Q: A tryptophan on a strand of the target, an HTH dtxR-type domain-containing protein from Anaerolineae, stands out in the site where an antibody Fv is modelled. These are the sequences.

Target: MRRVRTQRLQSIWQIVEQEPGIRPSRVAQKLGVPRSSVTRALPAMDDAGLMLSQSPKGGLWPWKRIK

Starting Fv: VH: EVKLVESGGGLVKPGGSLKLSCAASGFTLDDYLLSWVRQTADKRLEWVASILNSGRKFYSGSVKGRFTISRDIARNILYLQMSSLRSEDTAMYYCARDLRYGYYTDYWGQGTLVTVSA VL: DVVVTQTPLSLPVSLGDQASISCRSSQSLLFFTGYNHLEWYLQKPGQSPKLLIYKASNRYSGVPDRFSGSGSGTDFTLKISRVEAEDLGVYYCFQDLYYPETFGGGTKLEIK

A model of the two together, with the target as the first chain:
Amino acid sequence: MRRVRTQRLQSIWQIVEQEPGIRPSRVAQKLGVPRSSVTRALPAMDDAGLMLSQSPKGGLWPWKRIK
Amino acid sequence: EVKLVESGGGLVKPGGSLKLSCAASGFTLDDYLLSWVRQTADKRLEWVASILNSGRKFYSGSVKGRFTISRDIARNILYLQMSSLRSEDTAMYYCARDLRYGYYTDYWGQGTLVTVSA
Amino acid sequence: DVVVTQTPLSLPVSLGDQASISCRSSQSLLFFTGYNHLEWYLQKPGQSPKLLIYKASNRYSGVPDRFSGSGSGTDFTLKISRVEAEDLGVYYCFQDLYYPETFGGGTKLEIK
Repeated sequence: MRRVRTQRLQSIWQIVEQEPGIRPSRVAQKLGVPRSSVTRALPAMDDAGLMLSQSPKGGLWPWKRIK
Repeated sequence: EVKLVESGGGLVKPGGSLKLSCAASGFTLDDYLLSWVRQTADKRLEWVASILNSGRKFYSGSVKGRFTISRDIARNILYLQMSSLRSEDTAMYYCARDLRYGYYTDYWGQGTLVTVSA
Repeated sequence: DVVVTQTPLSLPVSLGDQASISCRSSQSLLFFTGYNHLEWYLQKPGQSPKLLIYKASNRYSGVPDRFSGSGSGTDFTLKISRVEAEDLGVYYCFQDLYYPETFGGGTKLEIK
């Protein structure tokens, strides 16, 4: 359960890292999930140190912050 | 051509304040992560603060609560407001454009010197 | 904080020599992506630092192929196959996996 969630968050982060500026809808398309699944994951990604920075235009950019 | 020019350094007494500026050209600040990095007289480098393209800010423990990173997107200027300055804050301050999507800082300014001395 | 330790602190060479600089991290810099989050910078006299190597082993654009980075996890090496005068200065390794990001203490490459 916990490992599957971590793998999902890592997959989102890795997609964004490969294509900085990617929009949440395109990330969701690549993962085969609804866009809301990506946008709702952002707090959990922040807690895991897999941060995403969202520009004013809505694109996603990766950041990492491991404590 | 990407260019970063720091200014606002000088001599200040302990407990004082100073505001540094970094004028950027050749790119827009809201597309990049921006950082301040300082270098002491012994040539050691220390990361000071970063601002993400979202506006989210991060600080080293040595400056947290005393320094504030900020930016003026319209003028393309990055700032560092320094307060409660200490002698250990004496350094050359660089601003840097950082593409740390895991990988690198590709442009640094020439630096501005801050000296904190009684 | 992650401590990054460089050796040696000073490296005297003759032009044309091979040079080797070591960087050791107190924590593994290997991320789940398979990449090591370690960079090498050169600061030439009177200049700001410039990027040489990112992801431990990738040369930045315009960096001569006499520079090579290697290593993984906690141990990293920068090698210069034939030192030229333009290579003199202070070399820094830098980790940006753990908050706060930290630099090594520097290695001064200088003429004997």

What surrounds that tryptophan?

A: It is the target's Trp63, with Ser53 and Trp61 also on strands, a Lys64-Arg65-Ile66 stretch following it, and Trp13 and Glu17 on a helix. Numbering is sequential along each chain. Antibody residues carry a heavy-chain or light-chain label, and all others are the target's. Every structure and binding effect here is computed and would need experiments to confirm it. Each mutant is compared with the parent sequence, meaning the best design so far.

Q: What does the edit light-chain p.Phe31Ala do in CDR-L1?

A: The mutant is a far poorer predicted binder. The original ring lies against the target's Trp13, Leu50, Lys64 and Ile66, and with alanine the antibody cannot be placed reliably. A methyl group probably leaves too much of this largely hydrophobic patch uncovered.

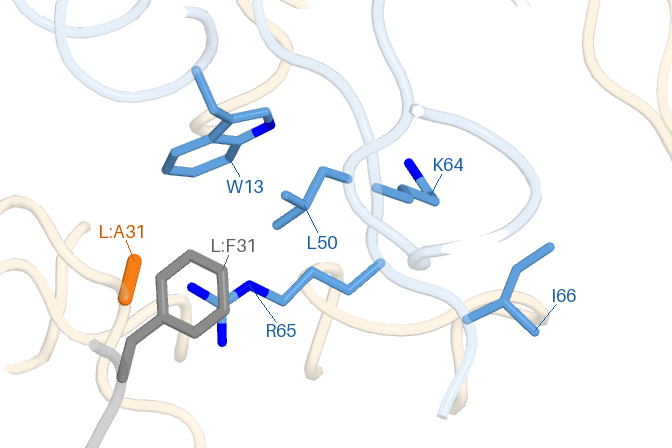
Light-chain p.Phe31Ala near Trp13, Leu50, Lys64 and Ile66, with the old side chain gray, the new one orange and target residues blue. Only one of the repeated predictions is pictured each time, with dashes for its possible hydrogen bonds; the description keeps to bonds found in a majority of the models.

Q: And heavy-chain p.Arg100Gly / light-chain p.Tyr99Phe, in the CDR3 loops?

A: Predicted binding is about the same, so the parent sequence stays. Glycine gives up the arginine's contact with Trp63. Phenylalanine only grazes Arg65 and Ile66, where tyrosine touches the former and forms a backbone hydrogen bond with the latter. Heavy-chain Tyr101 gains contact with Pro20, which may offset some of the loss.

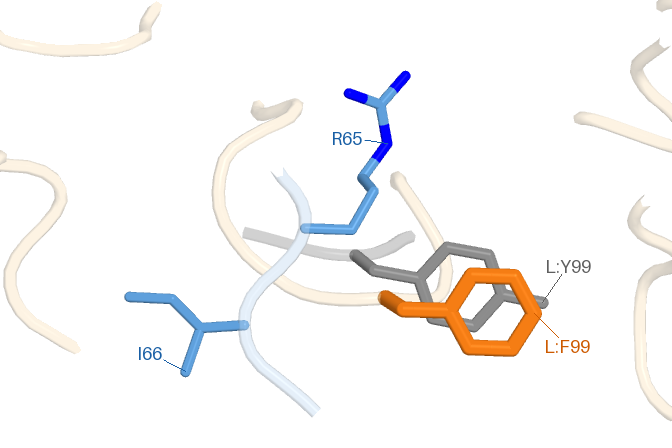
Light-chain p.Tyr99Phe beside the target's Arg65 and Ile66.

Q: How about heavy-chain p.Arg56Asp / p.Tyr103Glu?

A: This mutant is predicted to bind worse, and its pose is uncertain. In the parent sequence, the CDR-H2 arginine forms a salt bridge with Asp46, though it lies near the like-charged Arg65, and the CDR-H3 tyrosine hydrogen-bonds to Glu17. Each edit would put an acid opposite a target acid, so either could cause repulsion.

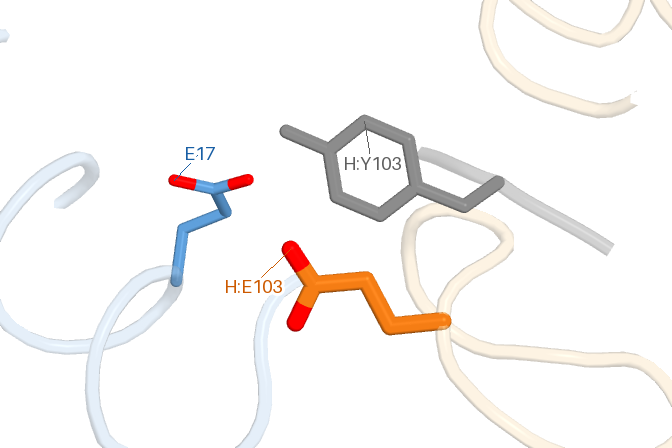
Heavy-chain p.Tyr103Glu near the target's Glu17, with the mutant laid onto the earlier design's pose.

Q: What about light-chain p.Phe31Tyr / p.Tyr99Arg?

A: It is a poorer predicted binder, with no dependable binding arrangement. The first edit brings a hydroxyl to the hydrophobic patch around Leu50 and Ile66, and the second brings a positive charge toward Arg65. Both are plausible liabilities, and the pair does not separate them.

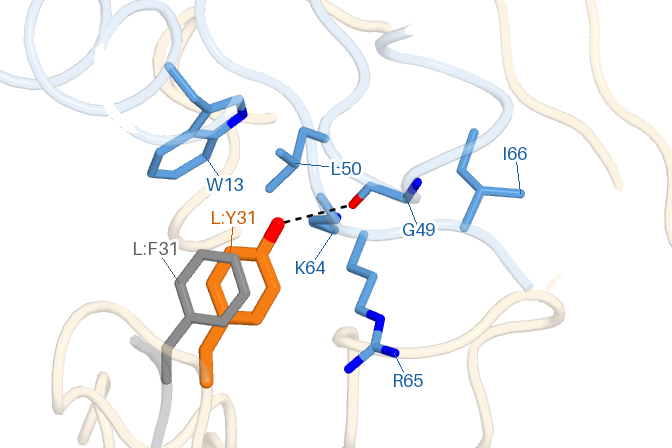
Light-chain p.Phe31Tyr among the target's Trp13, Leu50, Lys64 and Ile66.

Q: How does heavy-chain p.Tyr103Asp / light-chain p.Phe32Leu fare?

A: It is predicted to bind far worse, and the complex is too uncertain to assign new contacts. Aspartate would face Glu17 in place of a hydrogen-bonding tyrosine. Leucine replaces a CDR-L1 ring that spans Gln10, Trp13, Gln14 and Leu50, and may be too small to cover that helix surface.

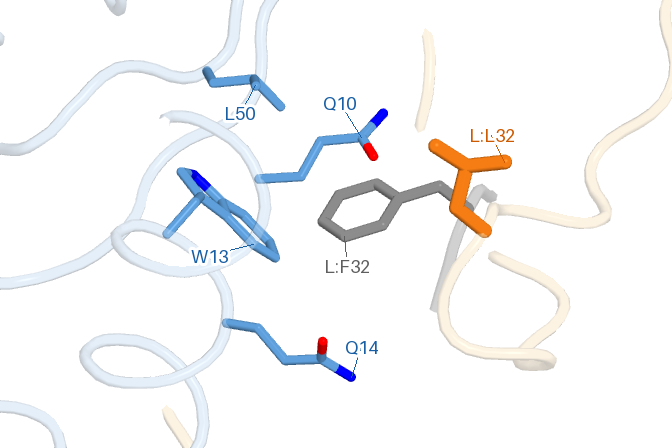
Light-chain p.Phe32Leu near the target's Gln10, Trp13, Gln14 and Leu50, with the mutant laid onto the earlier design's pose.

Q: What does heavy-chain p.Leu33Phe do in CDR-H1?

A: This is a better predicted binder and becomes the parent sequence. Leucine touches only Trp63, while phenylalanine also reaches Ser53 and Trp61. A broad aromatic ring seems to suit the surface formed by these tryptophans, even though light-chain Phe31 loses touch with Lys64.

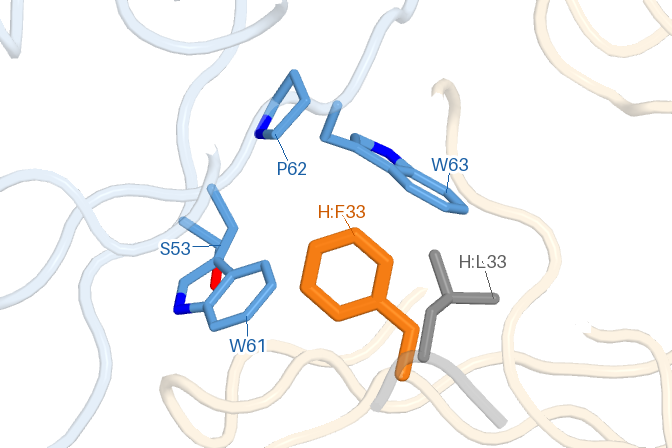
Heavy-chain p.Leu33Phe with the target's Ser53, Trp61, Pro62 and Trp63.

Q: And light-chain p.His37Tyr / p.Tyr99Asp?

A: The mutant is predicted to bind better, and both edits carry forward. In CDR-L1, tyrosine keeps the histidine's contact with Lys64 and adds a hydrogen bond to Glu17. In CDR-L3, aspartate keeps the backbone hydrogen bond with Ile66 and adds a salt bridge to Arg65. Each gives a charged target residue a suitable partner, so either may contribute.

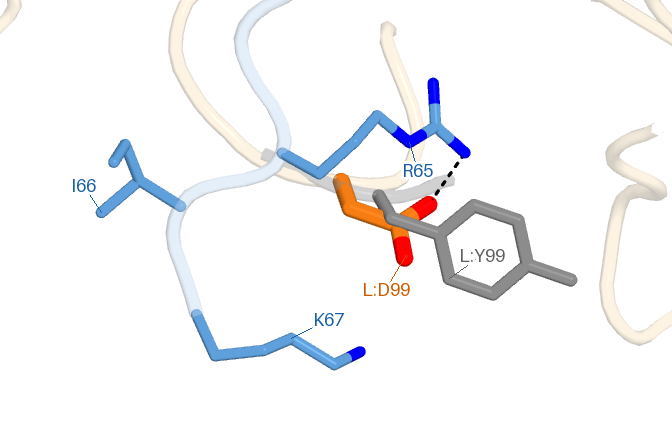
Light-chain p.Tyr99Asp beside the target's Arg65, Ile66 and Lys67.

Q: What comes of heavy-chain p.Leu52Phe / p.Tyr101Gln?

A: That makes a poorer predicted binder. The CDR-H2 phenylalanine meets Ser53 and Trp63 just as leucine does, while heavy-chain Ser50 and Phe58 lose contact with Trp63, perhaps through crowding. In CDR-H3, glutamine keeps the tyrosine's contact with Pro20 but no longer reaches Trp61 or Pro62.

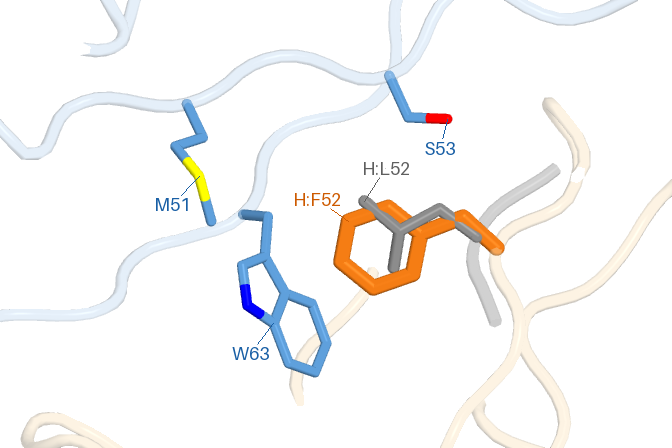
Heavy-chain p.Leu52Phe near the target's Met51, Ser53 and Trp63.

Q: How about heavy-chain p.Asn53Tyr / light-chain p.Asp96Glu?

A: It is predicted to bind far worse, with no trustworthy pose. In the parent sequence, the CDR-H2 asparagine hydrogen-bonds to Ser53 and nestles against Ser55 and Trp61, while the CDR-L3 aspartate makes a backbone hydrogen bond to Lys64. Both replacements are larger, and either might disturb a close fit.

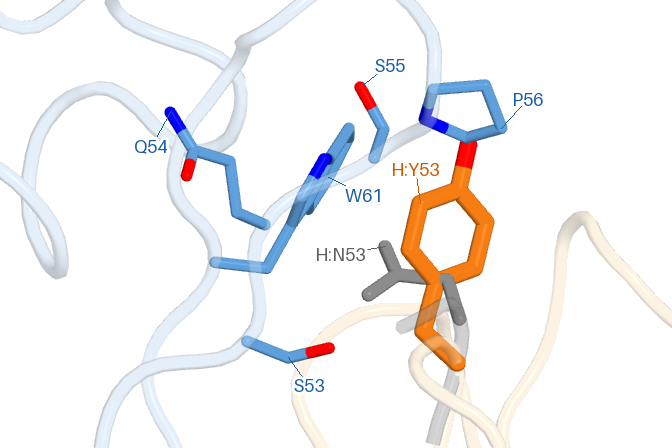
Heavy-chain p.Asn53Tyr near the target's Ser53, Ser55 and Trp61.

Q: And heavy-chain p.Asp31Asn / light-chain p.Thr33Gln, in the CDR1 loops?

A: The result is a far poorer predicted binder. The aspartate only brushes Lys57 and the threonine rests against Trp13, but neither replacement holds a consistent contact. Light-chain Phe32 also leaves Gln14, while light-chain Tyr35 gains Glu17. A lost charge attraction or a shifted CDR-L1 may be involved, though such modest changes do not fully explain the drop.

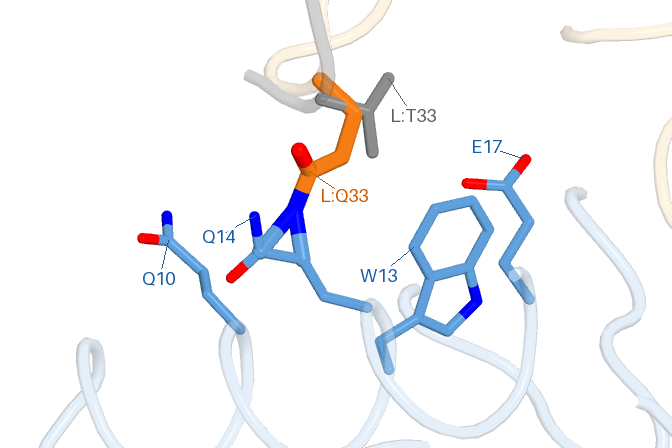
Light-chain p.Thr33Gln near the target's Gln10, Trp13, Gln14 and Glu17.

Q: What does heavy-chain p.Asn53Lys / p.Asp98Asn do?

A: This mutant is predicted to bind far worse. Lysine retains contact with Trp61 but loses Ser55, and its hydrogen bond to Ser53 now involves the backbone. The CDR-H3 asparagine, like the aspartate, hardly meets Trp63. Heavy-chain Phe58 loses Trp63, although new contacts form with Arg65 and Pro62. A long, charged side chain may fit poorly beside Ser53, or removing the acid may unsettle CDR-H3.

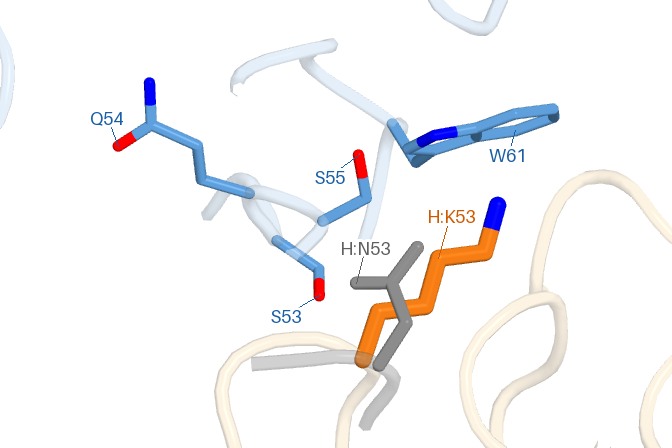
Heavy-chain p.Asn53Lys with the target's Ser53, Ser55 and Trp61.

Q: What about heavy-chain p.Tyr103His / light-chain p.Thr33Lys?

A: It is a far poorer predicted binder, and no reliable complex emerges. Histidine is shorter than tyrosine and may fail to reach Glu17. Lysine puts a long, charged side chain where a compact threonine sits against Trp13. Either could be responsible.

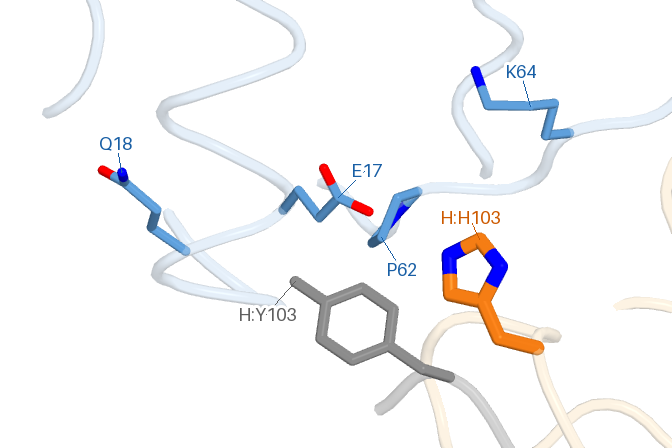
Heavy-chain p.His103 in the edit p.Tyr103His, near the target's Glu17, Gln18, Pro62 and Lys64.

Q: How does light-chain p.Phe32Ser / p.Asp99His compare?

A: It is predicted to bind far worse, and its position on the target is unresolved. Serine removes the ring lying over Gln10, Trp13, Gln14 and Leu50, and histidine removes the negative charge paired with Arg65. Together they probably weaken the light chain's hold on separate parts of the site.

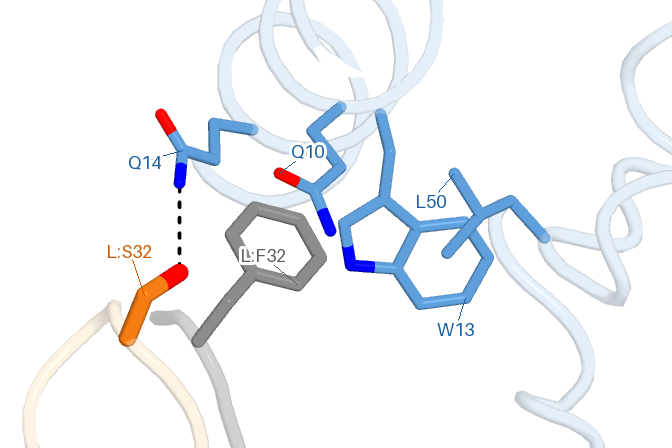
Light-chain p.Phe32Ser near the target's Gln10, Trp13, Gln14 and Leu50.

Q: And heavy-chain p.Ser50Thr / p.Ser54Asp, in CDR-H2?

A: This mutant is a better predicted binder and becomes the parent sequence. Threonine keeps the contact with Trp63, and aspartate keeps the hydrogen bonds to Ser53 while also pressing against it. Heavy-chain Arg56 gains a hydrogen bond to the backbone of the target's Leu52, and light-chain Thr33 reaches Gln14. The loop seems to sit more snugly on the strand, though neither edit can be credited alone.

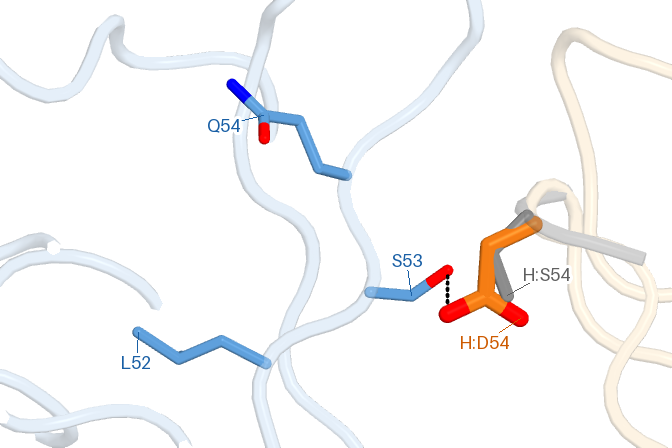
Heavy-chain p.Ser54Asp beside the target's Leu52, Ser53 and Gln54.

Q: What does heavy-chain p.Asn53His do?

A: Predicted binding is essentially unchanged, and the edit is not kept. Histidine preserves the hydrogen bond to Ser53 and the contacts with Ser55 and Trp61, and extends to Gln54. However, heavy-chain Asp31 loses a salt bridge with Lys57, and heavy-chain Asp54 loses its backbone hydrogen bond to Ser53. The gains and losses may cancel.

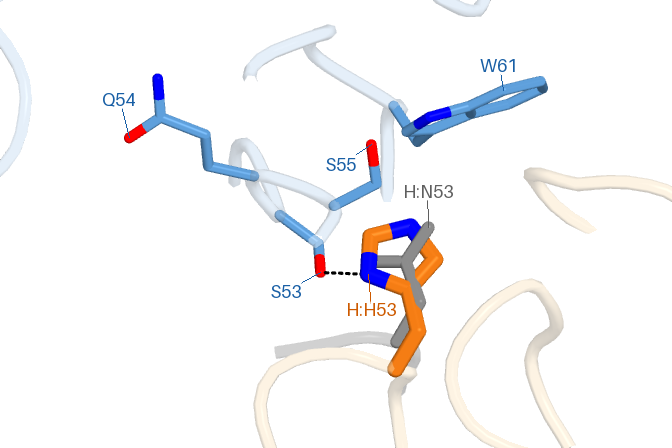
Heavy-chain p.Asn53His with the target's Ser53, Gln54, Ser55 and Trp61.

Q: How about light-chain p.Phe32Leu / p.Asp99Ile?

A: It is a far poorer predicted binder. Leucine touches only Gln10, giving up Trp13, Gln14 and Leu50. Isoleucine keeps the backbone hydrogen bond with Ile66 but trades the Arg65 salt bridge for contact with Lys64. Small gains nearby apparently cannot make up for the missing ring and charge.

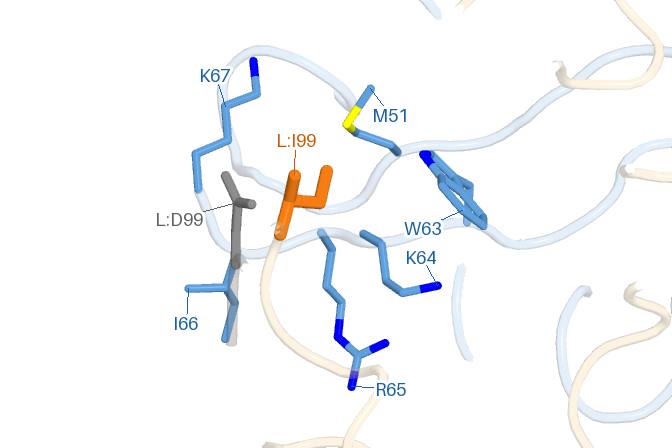
Light-chain p.Asp99Ile near the target's Lys64, Arg65 and Ile66.

Q: What comes of heavy-chain p.Arg56Ile?

A: The mutant is predicted to bind far worse. Arginine forms a salt bridge with Asp46 and a hydrogen bond to the backbone of the target's Leu52, whereas isoleucine merely leans on Met51. Extra hydrophobic contacts appear elsewhere, but they seem a poor substitute for a long, positive hydrogen-bond donor.

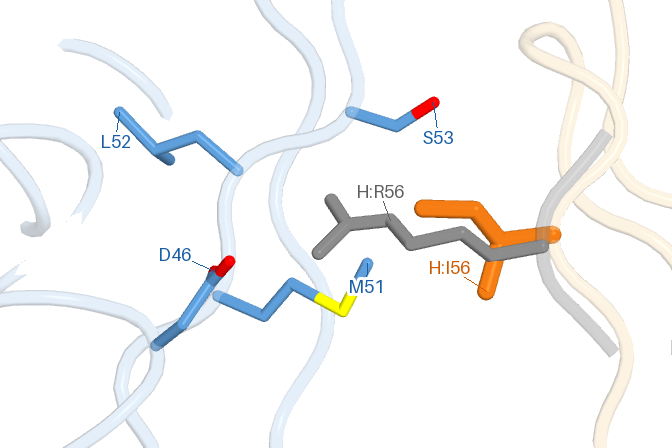
Heavy-chain p.Arg56Ile near the target's Asp46, Met51, Leu52 and Ser53.

Q: And light-chain p.Tyr37Phe?

A: It is a poorer predicted binder. The ring still lies against Lys64, but the hydrogen bond and contact with Glu17 disappear. Only the hydroxyl is removed, which suggests that this bond is worth keeping.

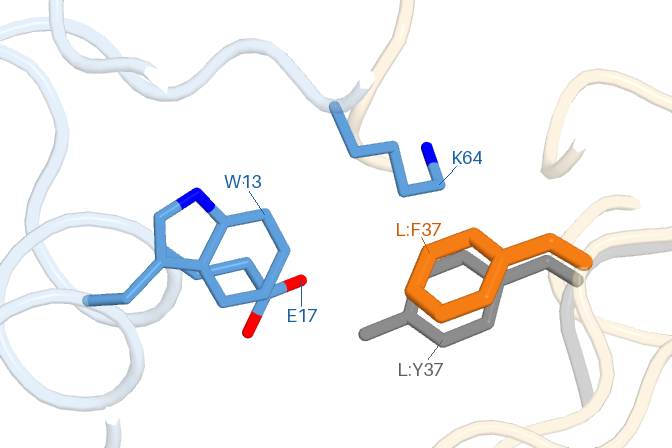
Light-chain p.Tyr37Phe with the target's Trp13, Glu17 and Lys64.

Q: Which design is best overall?

A: It combines heavy-chain p.Leu33Phe / p.Ser50Thr / p.Ser54Asp with light-chain p.His37Tyr / p.Tyr99Asp. It is predicted to bind far better than the starting Fv, with moderate confidence in the modelled interface.

Final Fv: VH: EVKLVESGGGLVKPGGSLKLSCAASGFTLDDYFLSWVRQTADKRLEWVATILNDGRKFYSGSVKGRFTISRDIARNILYLQMSSLRSEDTAMYYCARDLRYGYYTDYWGQGTLVTVSA VL: DVVVTQTPLSLPVSLGDQASISCRSSQSLLFFTGYNYLEWYLQKPGQSPKLLIYKASNRYSGVPDRFSGSGSGTDFTLKISRVEAEDLGVYYCFQDLYDPETFGGGTKLEIK

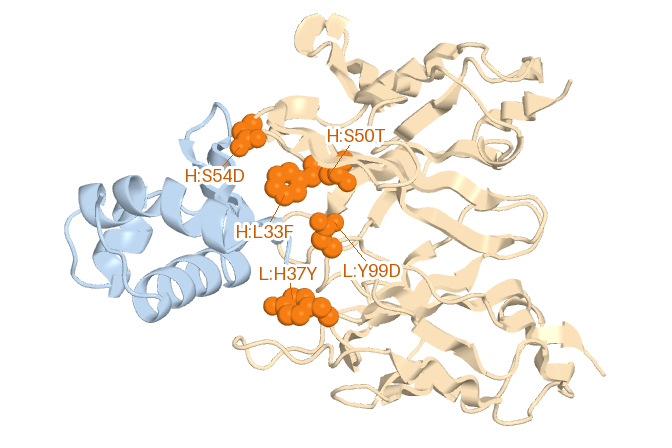
The final complex, with the target pale blue, the antibody pale orange and side chains that differ from the start shown as orange spheres.

Q: What does this target want from a binder?

A: The predictions favor aromatic rings on its hydrophobic surfaces: heavy-chain Phe33 against Trp61 and Trp63, light-chain Phe31 against Leu50 and Ile66, and light-chain Phe32 along the Trp13 helix.

Around these, they favor matched polar partners. Heavy-chain Arg56 supplies a positive charge for Asp46, and light-chain Asp96 and Asp99 supply negative charges for Lys64 and Arg65. Light-chain Tyr37 offers Glu17 a hydroxyl, with heavy-chain Tyr103 alongside. Near the target's Ser53, compact hydrogen-bonding residues suit CDR-H2, with asparagine or histidine at heavy-chain position 53 and aspartate at 54.

Single edits argue against shrinking light-chain Phe31, making heavy-chain Arg56 hydrophobic or removing the light-chain Tyr37 hydroxyl. Paired edits warn, less directly, against shrinking light-chain Phe32, placing like charges opposite Asp46, Glu17 or Arg65, and putting long or bulky side chains at heavy-chain position 53 or light-chain position 33.